# Reading a minibinder's interface with urease subunit gamma

A methionine on one helix of the target, urease subunit gamma from Ureaplasma parvum serovar 3, sat nestled among nonpolar side chains of the starting minibinder. Beside it lay a target strand and a largely hydrophobic helical surface.

Target sequence: MNLSLREVQKLLITVAADVARRRLARGLKLNYSEAVALITDHVMEGARDGKLVADLMQSAREVLRVDQVMEGVDTMVSIIQVEVTFPDGTKLVSVHDPIYK

Starting binder, 87 residues: GVIRFTFDFPDGGFRLILEIPEEAFYAFRKRYKNASKEQREALDLIADIIKKKKTVKASAEQILHFFDFLFDDLENLISGDVTIEVQ

Predicted starting complex, target first:
């Protein structure tokens, strides 16, 4: 299978999210990149599933709690915006303060 | 203010935009004791951009060292650029 460099970059987000899931299962706290990858992957998968932007904006804020991330990560992740292709076109999903208390 | 990082993946139909409050960045930088050379260089670049209030392009590789890098350990380096701006 020959993937473009950009397709490889998308796969790296998915791999990082899978690593993040395994670390959470082990009771480890996520760093900034792992938290961003996990939330971004949630949005990307929801977009492929054809979920509504409004629903993804809400569900993405339910992925990670403050106690699942390293100290300071929650304040560092203030906004994540993902411009991504849905079945009916490219849309922007904006997730404000995605790491909940 | 905020620091805005735009990771643009144009042919993949994917763009990631991250905003970090300036005060959160400085708090993080203060804590980051055991930084690698690449991480220190990324922190210094971002601090300089904030001080000068400018918009720059940087390689994704440089900036990802700051983020504990989604791509740091992968030999297939990101070819794209990251736009960094202070708002």
């Amino acid at each position: 299978m020959n993937l473009s460099l950009r397709e490889v970059q998308k796969l790296l987000i998915t791999v990082a999210a899978d690593v993040a899931r395994r670390r959470l299962a082990r009771g480890l706290k996520l760093n900034y990149s792992e938290a961003v990858a996990l939330i971004t992957d949630h949005v990307m998968e929801g977009a492929r599933d054809g979920k509504l932007v409004a629903d993804l904006m809400q569900s993405a804020r339910e992925v990670l709690r403050v106690d699942q991330v390293m100290e300071g990560v929650d304040t560092m992740v203030s906004i994540i915006q993902v411009e991504v292709t849905f079945p009916d076109g490219t849309k922007l999903v904006s997730v404000h303060d995605p790491i909940y208390k | 203010g905020v620091i805005r990082f735009t990771f643009d993946f144009p042919d993949g139909g994917f763009r990631l935009i991250l905003e970090i409050p300036e005060e959160a960045f400085y708090a993080f930088r203060k804590r980051y004791k055991n930084a690698s050379k690449e991480q220190r260089e990324a922190l210094d670049l971002i601090a300089d951009i904030i001080k000068k209030k400018k918009t720059v392009k940087a390689s994704a590789e440089q900036i990802l060292h700051f983020f504990d890098f989604l791509f740091d350990d992968l030999e297939n380096l990101i070819s794209g650029d990251v736009t960094i701006e202070v708002q």

All structures and shifts in binding here came from computation, not experiment. A script made each design by changing the best one so far, called the template.

## 1. F14K

The first change was F14K, in a binder loop where Phe14 lay against the target's Lys10, Ile13, Thr40, Met44 and Val82. Predicted affinity fell sharply, and the change was dropped. The model could not place the binder reliably, probably because lysine brought a charge into a mostly nonpolar pocket and could not fill it as a ring did.

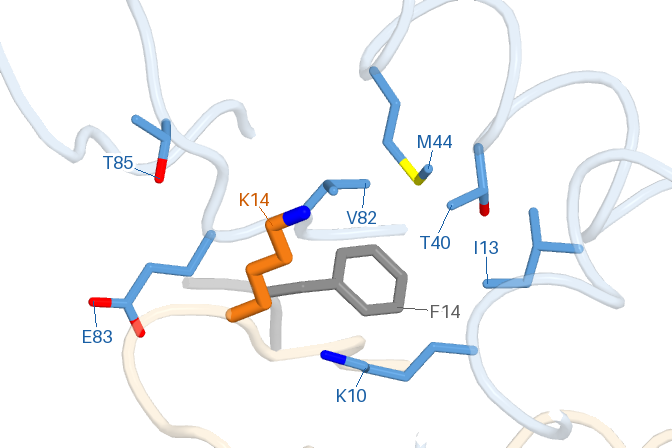
F14K near target Ile13, Thr40, Met44 and Val82, with the old side chain gray, the new one orange and target residues blue. Each close-up shows one of several predicted models, with close polar atoms joined by dashes; the text follows the consensus of the predictions, so the two can differ.

## 2. D68Q

D68Q replaced a binder loop aspartate that only grazed target Asn31 and Ser33. The design ranked far worse than the template. No dependable pose emerged, and such faint original contacts did not explain so large a loss.

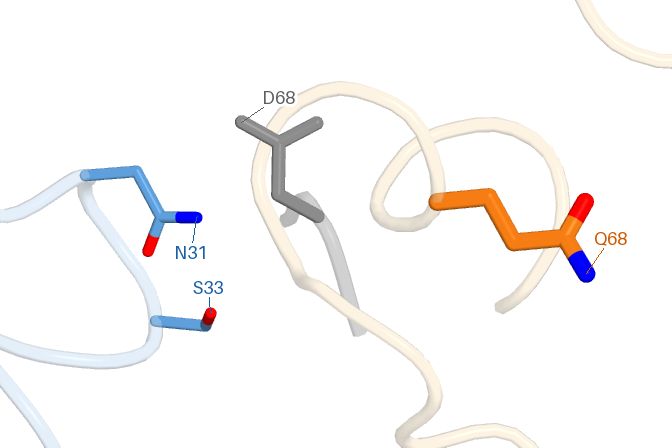
D68Q beside target Asn31 and Ser33.

## 3. L16H, I20T, D68L

L16H and I20T altered the binder's second strand, where Leu16 touched target Thr40 and Ile20 touched target Tyr32 and Met76. D68L revisited the loop near target Ser33. The result was a large predicted loss, with no trustworthy pose. Making the strand's nonpolar face more polar was a plausible cause, though no change was isolated.

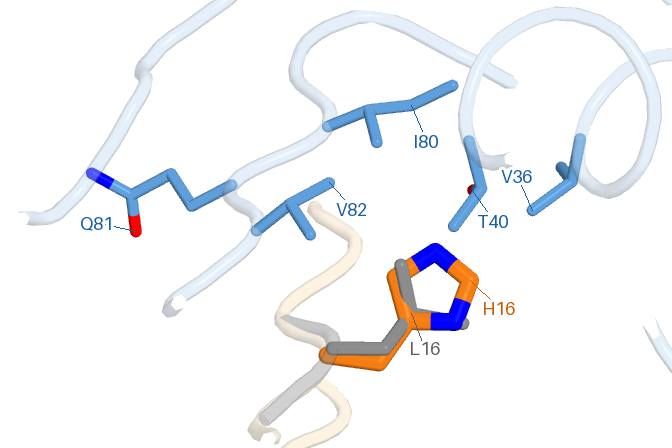
L16H among target Val36, Thr40, Ile80 and Val82.

## 4. F9H, R15K, D68L, F71P

This design combined F9H, R15K, D68L and F71P. Binder Phe9 had rested on target Gln9, binder Arg15 formed a salt bridge with target Glu83, and the other two made only glancing contact. It ranked about level with the template, which stayed.

Binder His9 hydrogen-bonded to the backbone of target Leu5 and Arg6, and Pro71 met target Val19. Lys15 kept the backbone pairing with target Glu83 but lost the salt bridge, so gains and losses may have cancelled. Leu68 was tolerated here, which pointed toward the strand changes as the trouble in design 3.

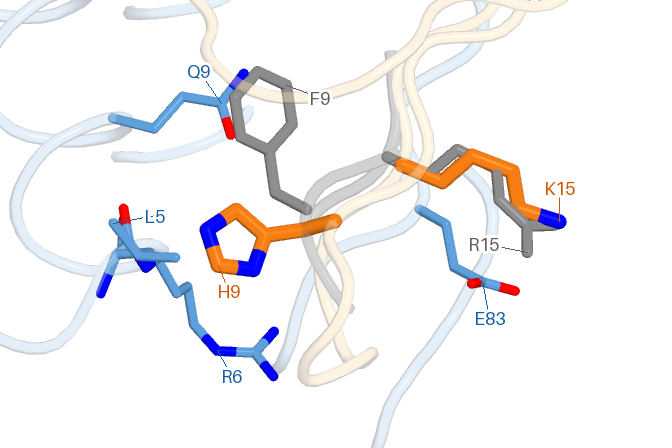
F9H and R15K with target Leu5, Arg6, Gln9 and Glu83.

## 5. F28Y

F28Y added a hydroxyl to a ring in the binder's first helix that leaned on target Met76. It outperformed the template in silico and replaced it. Tyr28 kept the methionine contact, while binder Pro10 and Leu77 gained packing on target Leu5 and Gln9, respectively. The hydroxyl had no evident target partner, so a subtle shift in seating may have been responsible.

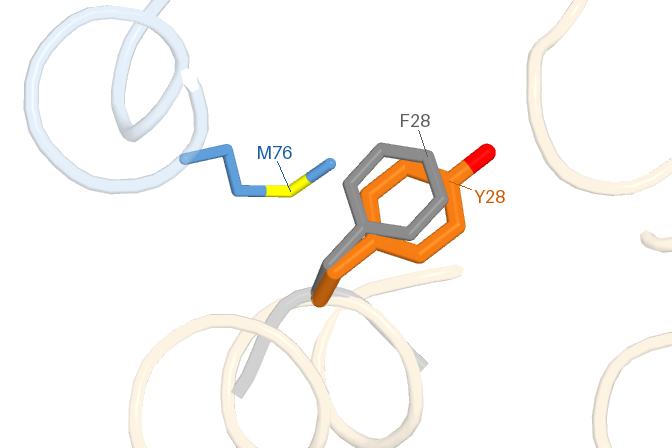
F28Y against target Met76.

## 6. P10E, Y26K, L70T

P10E and L70T changed binder loop residues that touched target Leu5 and Ala16, respectively, while Y26K changed a first-helix residue with no lasting contact. Predicted affinity decreased, and none was kept.

Binder Glu10 formed a salt bridge with target Arg6, and Thr70 hydrogen-bonded to target Asn31, but hydrogen bonds to target Ser78 and Glu71 disappeared. Polar groups must shed water to pair up, and the new contacts perhaps did not repay what was lost.

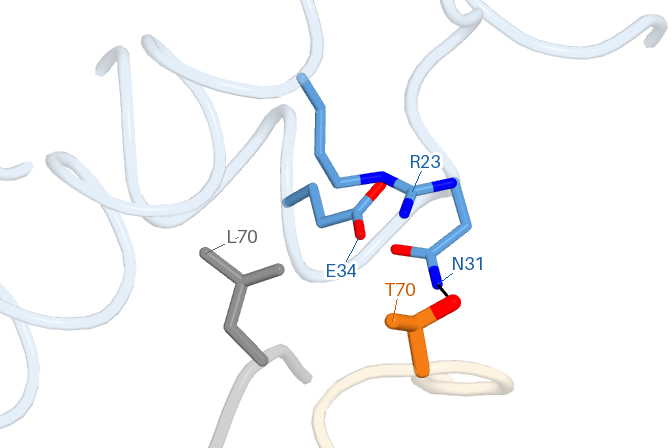
L70T near target Arg23, Asn31 and Glu34, with the old binder overlaid on the new pose.

## 7. D68G, I78F, S79T

D68G removed a binder side chain that now hydrogen-bonded to target Asn31, while I78F and S79T changed loop residues lacking steady contacts. A slight predicted gain made this the template.

Binder Thr79 made a backbone hydrogen bond to target Gln9, whereas Gly68 and Phe78 merely brushed the target. Binder Phe9 and Asp11 also settled against target Arg6. The loops may have fitted better, but the credit could not be divided.

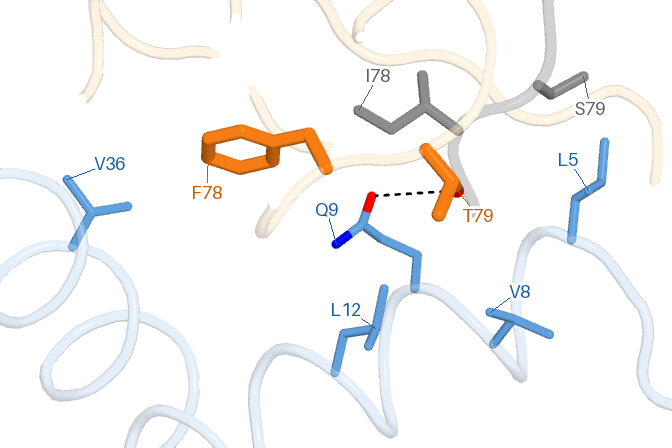
S79T and I78F near target Val8, Gln9, Leu12 and Val36, with the old binder overlaid on the new pose.

## 8. G13D, E19I, Y28F, N76D

Next came G13D, E19I, Y28F and N76D. Binder Gly13 and Glu19 had paired with the backbone of target Thr85 and Ile79, Tyr28 lay on target Met76, and Asn76 skimmed target Leu12. The design underperformed the template in silico.

Binder Asp13 gained a salt bridge to target Arg6 but lost the backbone pairing, and Ile19 lost a hydrogen bond to target Ser78. Packing on target Leu5 and Arg6 also loosened. These losses, or the reversal of design 5, could have accounted for the result.

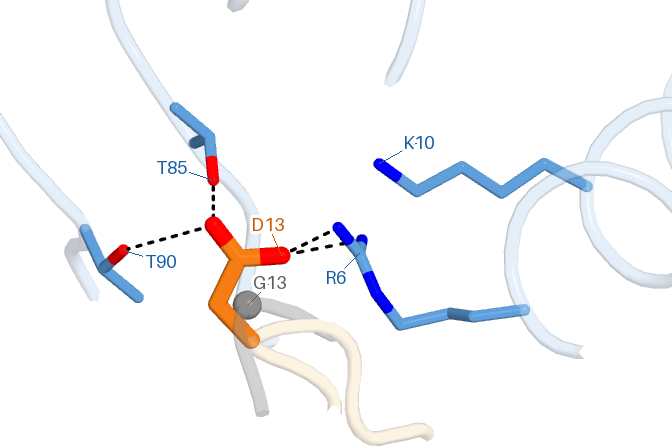
G13D among target Arg6, Lys10, Thr85 and Thr90.

## 9. P10E, L18P, E61R

L18P replaced a second-strand leucine that nestled against target Val36 and Ile80. P10E and E61R altered binder residues without stable contacts in this template. The design ranked worse. Pro18 scarcely reached the target, Glu10 only grazed it, and Arg61 stayed clear. Proline lacks a backbone NH and suits strands poorly, making it the likeliest cause.

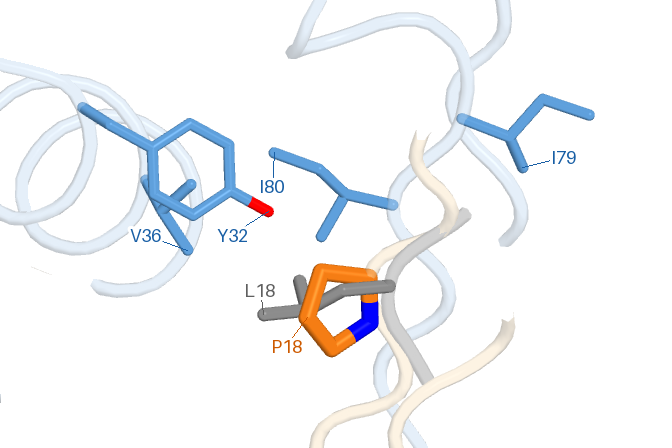
L18P near target Tyr32, Val36, Ile79 and Ile80.

## 10. P10E

P10E was then made alone, at a binder loop proline with no persistent target contact. Predicted affinity was essentially unchanged, and the template stayed. Glu10 touched target Leu5, while binder Phe9 let go of it. This apparently even trade suggested that the loss in design 9 came from the other changes.

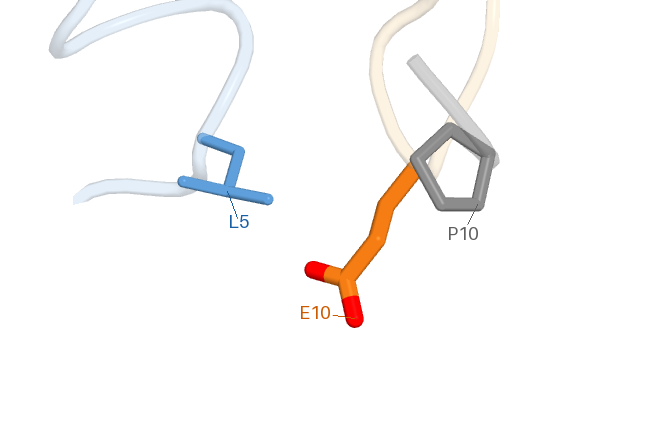
P10E beside target Leu5.

## 11. F14Y, I20Y, F71L, T79M

F14Y and I20Y put tyrosines where the binder met target Ile13, Met44 and Val82, and target Tyr32 and Met76, respectively. F71L changed a loop contact with target Ala16 and Val19, and T79M a residue bonded to target Gln9. By the model, this design was far less likely to bind than the template.

Its placement was uncertain. A buried hydroxyl at binder position 14 or extra bulk at 20 might have spoiled the fit, but neither was tested alone.

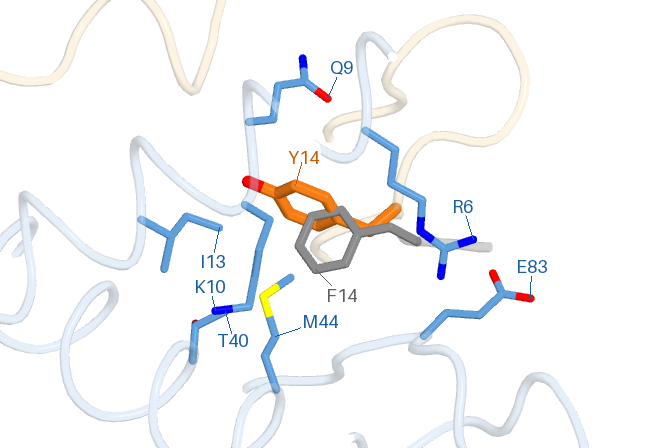
F14Y near target Gln9, Lys10, Ile13 and Met44.

## 12. D11K, R15H, L18W, I20F

D11K and R15H replaced the binder's salt-bridge partners for target Arg6 and Glu83. L18W and I20F enlarged strand residues facing target Val36, Ile80, Tyr32 and Met76. A large predicted loss followed, and the model found no convincing pose. Charge repulsion near target Arg6 and crowding along the strand were both possible reasons.

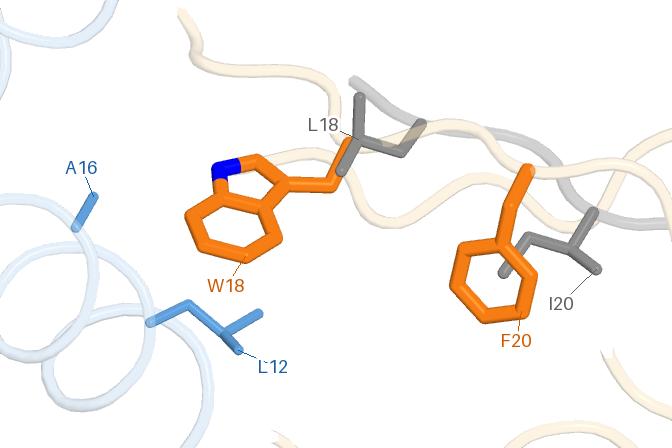
L18W and I20F with target Leu12 and Ala16, the old binder overlaid on the new pose.

## 13. P10E, L18P, F71L

P10E, at the binder's free loop proline, was joined by L18P and F71L. The leucine had touched target Val36 and Ile80, and the phenylalanine target Ala16 and Val19. Predicted affinity dropped below the template's.

Binder Glu10 bonded to the backbone of target Leu5 and Arg6, and Leu71 still reached target Val19, but Pro18 again made little contact. A second loss with this proline strengthened the case against it.

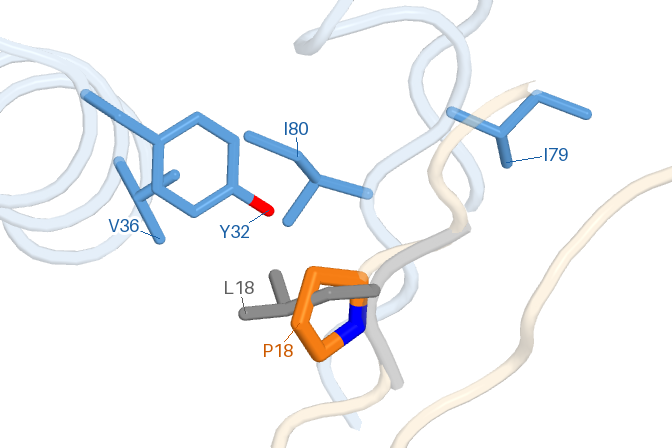
L18P alongside target Tyr32, Val36, Ile79 and Ile80.

## 14. F7Q, P10E, E23D, F71L

This design carried F7Q in the binder's first strand, E23D in its first helix, and P10E and F71L in loops. Of the old residues, only Phe71 held steady contacts, with target Ala16 and Val19. The design ranked better and became the template.

Binder Gln7 lightly touched target Gln9, and the other new residues made no lasting contact. Elsewhere, binder Arg31 formed a salt bridge with target Glu71, and the binder's own Tyr32 met target Met70. The benefit may therefore have been indirect. With P10E and F71L accepted here, L18P looked still more responsible for the result of design 13.

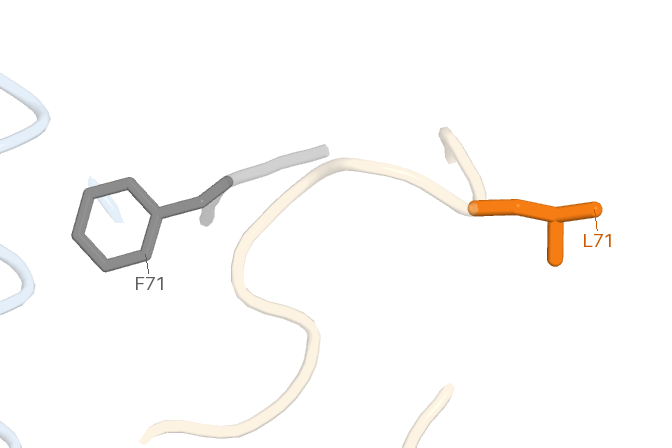
F71L with the old binder overlaid on the new pose and no target residue near enough to draw.

## 15. L43M

L43M changed a residue in the binder's second helix that had no regular contact with the target. Predicted affinity increased slightly, and the change was carried forward. Met43 also stayed off the interface, so the contacts offered no explanation.

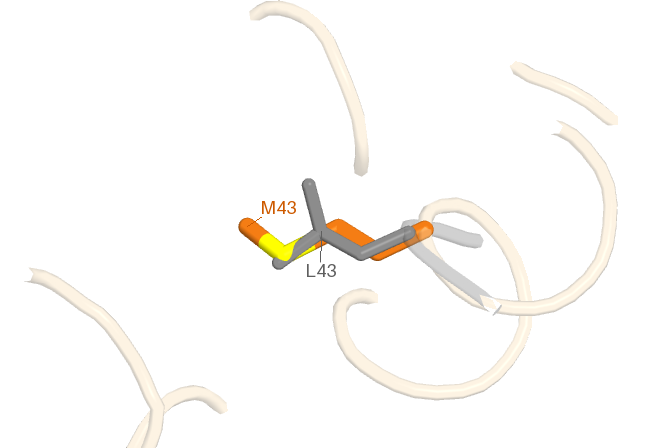
L43M, with no target residue close enough to show.

## 16. V2S, I50V, K53R

V2S, I50V and K53R lay in the binder's first strand, second helix and a loop, all without steady target contacts. There was no clear predicted gain or loss, so the template was retained. The new residues likewise stayed clear. A salt bridge appeared at target Arg23 as one vanished at target Glu71, perhaps balancing out.

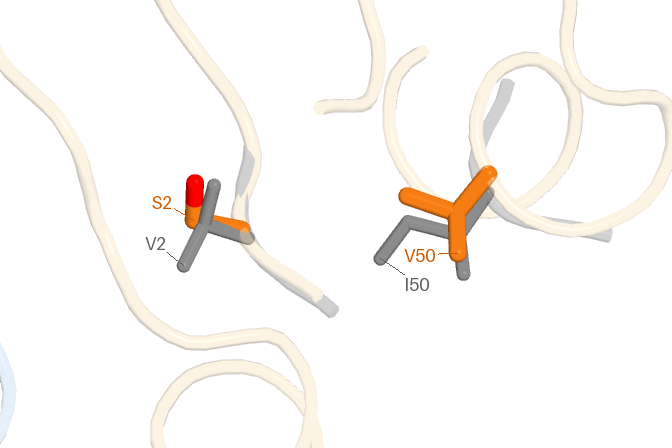
V2S and I50V, with no target residue within drawing range.

## 17. Q7F, Y28F, G68D, T79S

Q7F, Y28F, G68D and T79S restored starting residues. Binder Gln7 had hydrogen-bonded to target Gln9, Tyr28 lay on target Met76, and Gly68 grazed target Asn31 and Ser33. Binder Thr79 by now fitted against target Val8, Gln9 and Leu12. The design greatly underperformed the template in silico.

Phe7 lost the hydrogen bond. Ser79 kept its bonds to target Gln9 but lost the packing, plausibly for want of threonine's methyl group. Phe28 still touched target Met76, and Asp68 bonded through its backbone to target Ser33. The replaced residues seemed to matter as a set, in unknown shares.

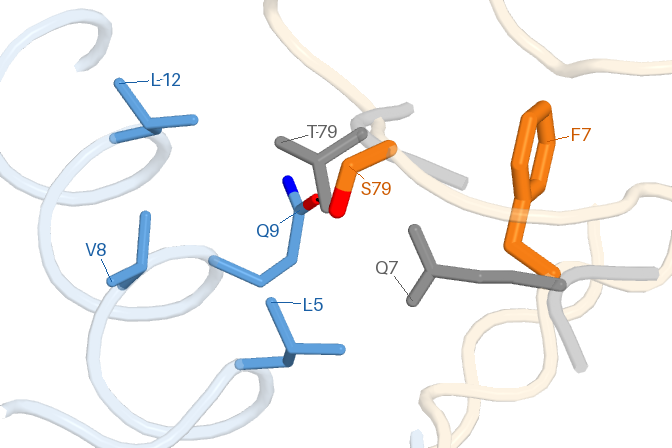
T79S and Q7F near target Leu5, Val8, Gln9 and Leu12.

## 18. Q7R, R15I, N76Y

Q7R changed a binder residue hydrogen-bonded to target Gln9, R15I one paired with target Glu83, and N76Y one that skimmed target Leu12 and Ser33. The design ranked far worse and was set aside.

Binder Arg7 lost the hydrogen bond, Ile15 kept the strand pairing, and Tyr76 found no stable partner. Binder Phe9 and Asp11 lost contacts with target Arg6. A new positive charge near that arginine may have disturbed the loop, though this was not isolated.

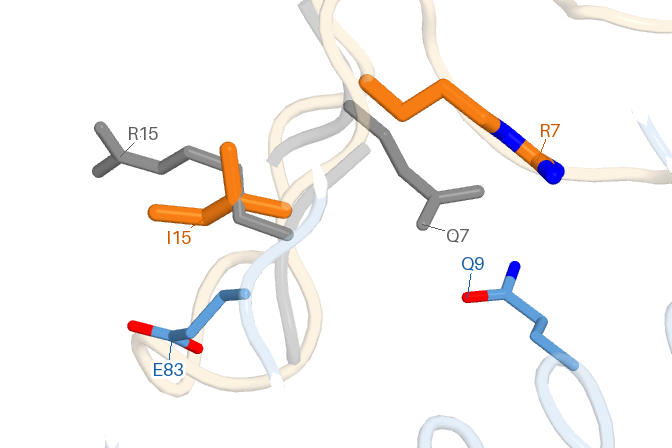
R15I and Q7R with target Glu83 and Gln9.

## What this target wants from a binder

Design 15 was the best overall, ranking far above the start with a confidently predicted interface. It carried F7Q, P10E, E23D, F28Y, L43M, D68G, F71L, I78F and S79T.

Final binder: GVIRFTQDFEDGGFRLILEIPEDAFYAYRKRYKNASKEQREAMDLIADIIKKKKTVKASAEQILHFFGFLLDDLENLFTGDVTIEVQ

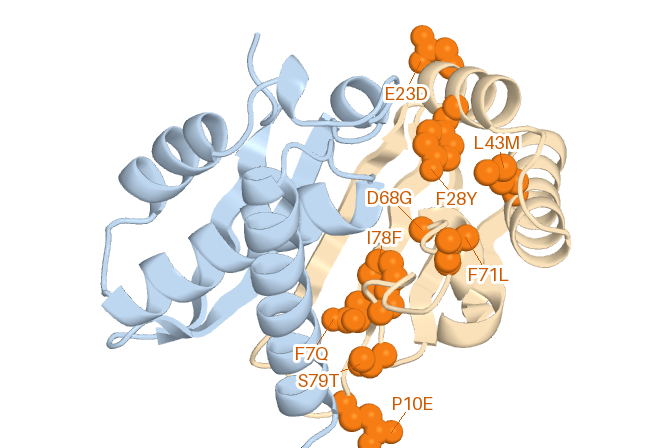
The final complex, with the target pale blue, the binder pale orange and side chains that differ from the start as orange spheres.

The predictions favored a binder strand whose Arg15, Ile17 and Glu19 paired backbone to backbone with target Glu83, Gln81 and Ile79. Around it they favored nonpolar side chains: Phe14 in the pocket by target Ile13, Met44 and Val82, and medium-sized Leu18 and Ile20 over target Tyr32, Val36 and Met76. At binder position 28, also on that methionine, tyrosine was preferred to phenylalanine.

Toward the edges, the best model used polar partners. Binder Gln7 and Thr79 hydrogen-bonded to target Gln9, with the threonine also packing against target Val8 and Leu12. Binder Asp11, Arg31 and Asp73 complemented the charges of target Arg6, Glu71 and Arg23, although their individual worth was untested.

The predictions argued most directly against lysine at binder position 14 and glutamine at 68. Combined changes also cautioned against proline at 18, tyrosine at 14, arginine at 7, polar residues at 16 and 20, and bulky rings at 18 and 20. Overall, the model favored preserving the paired strand and its snug nonpolar contacts, since extra salt bridges alone did not ensure a predicted gain.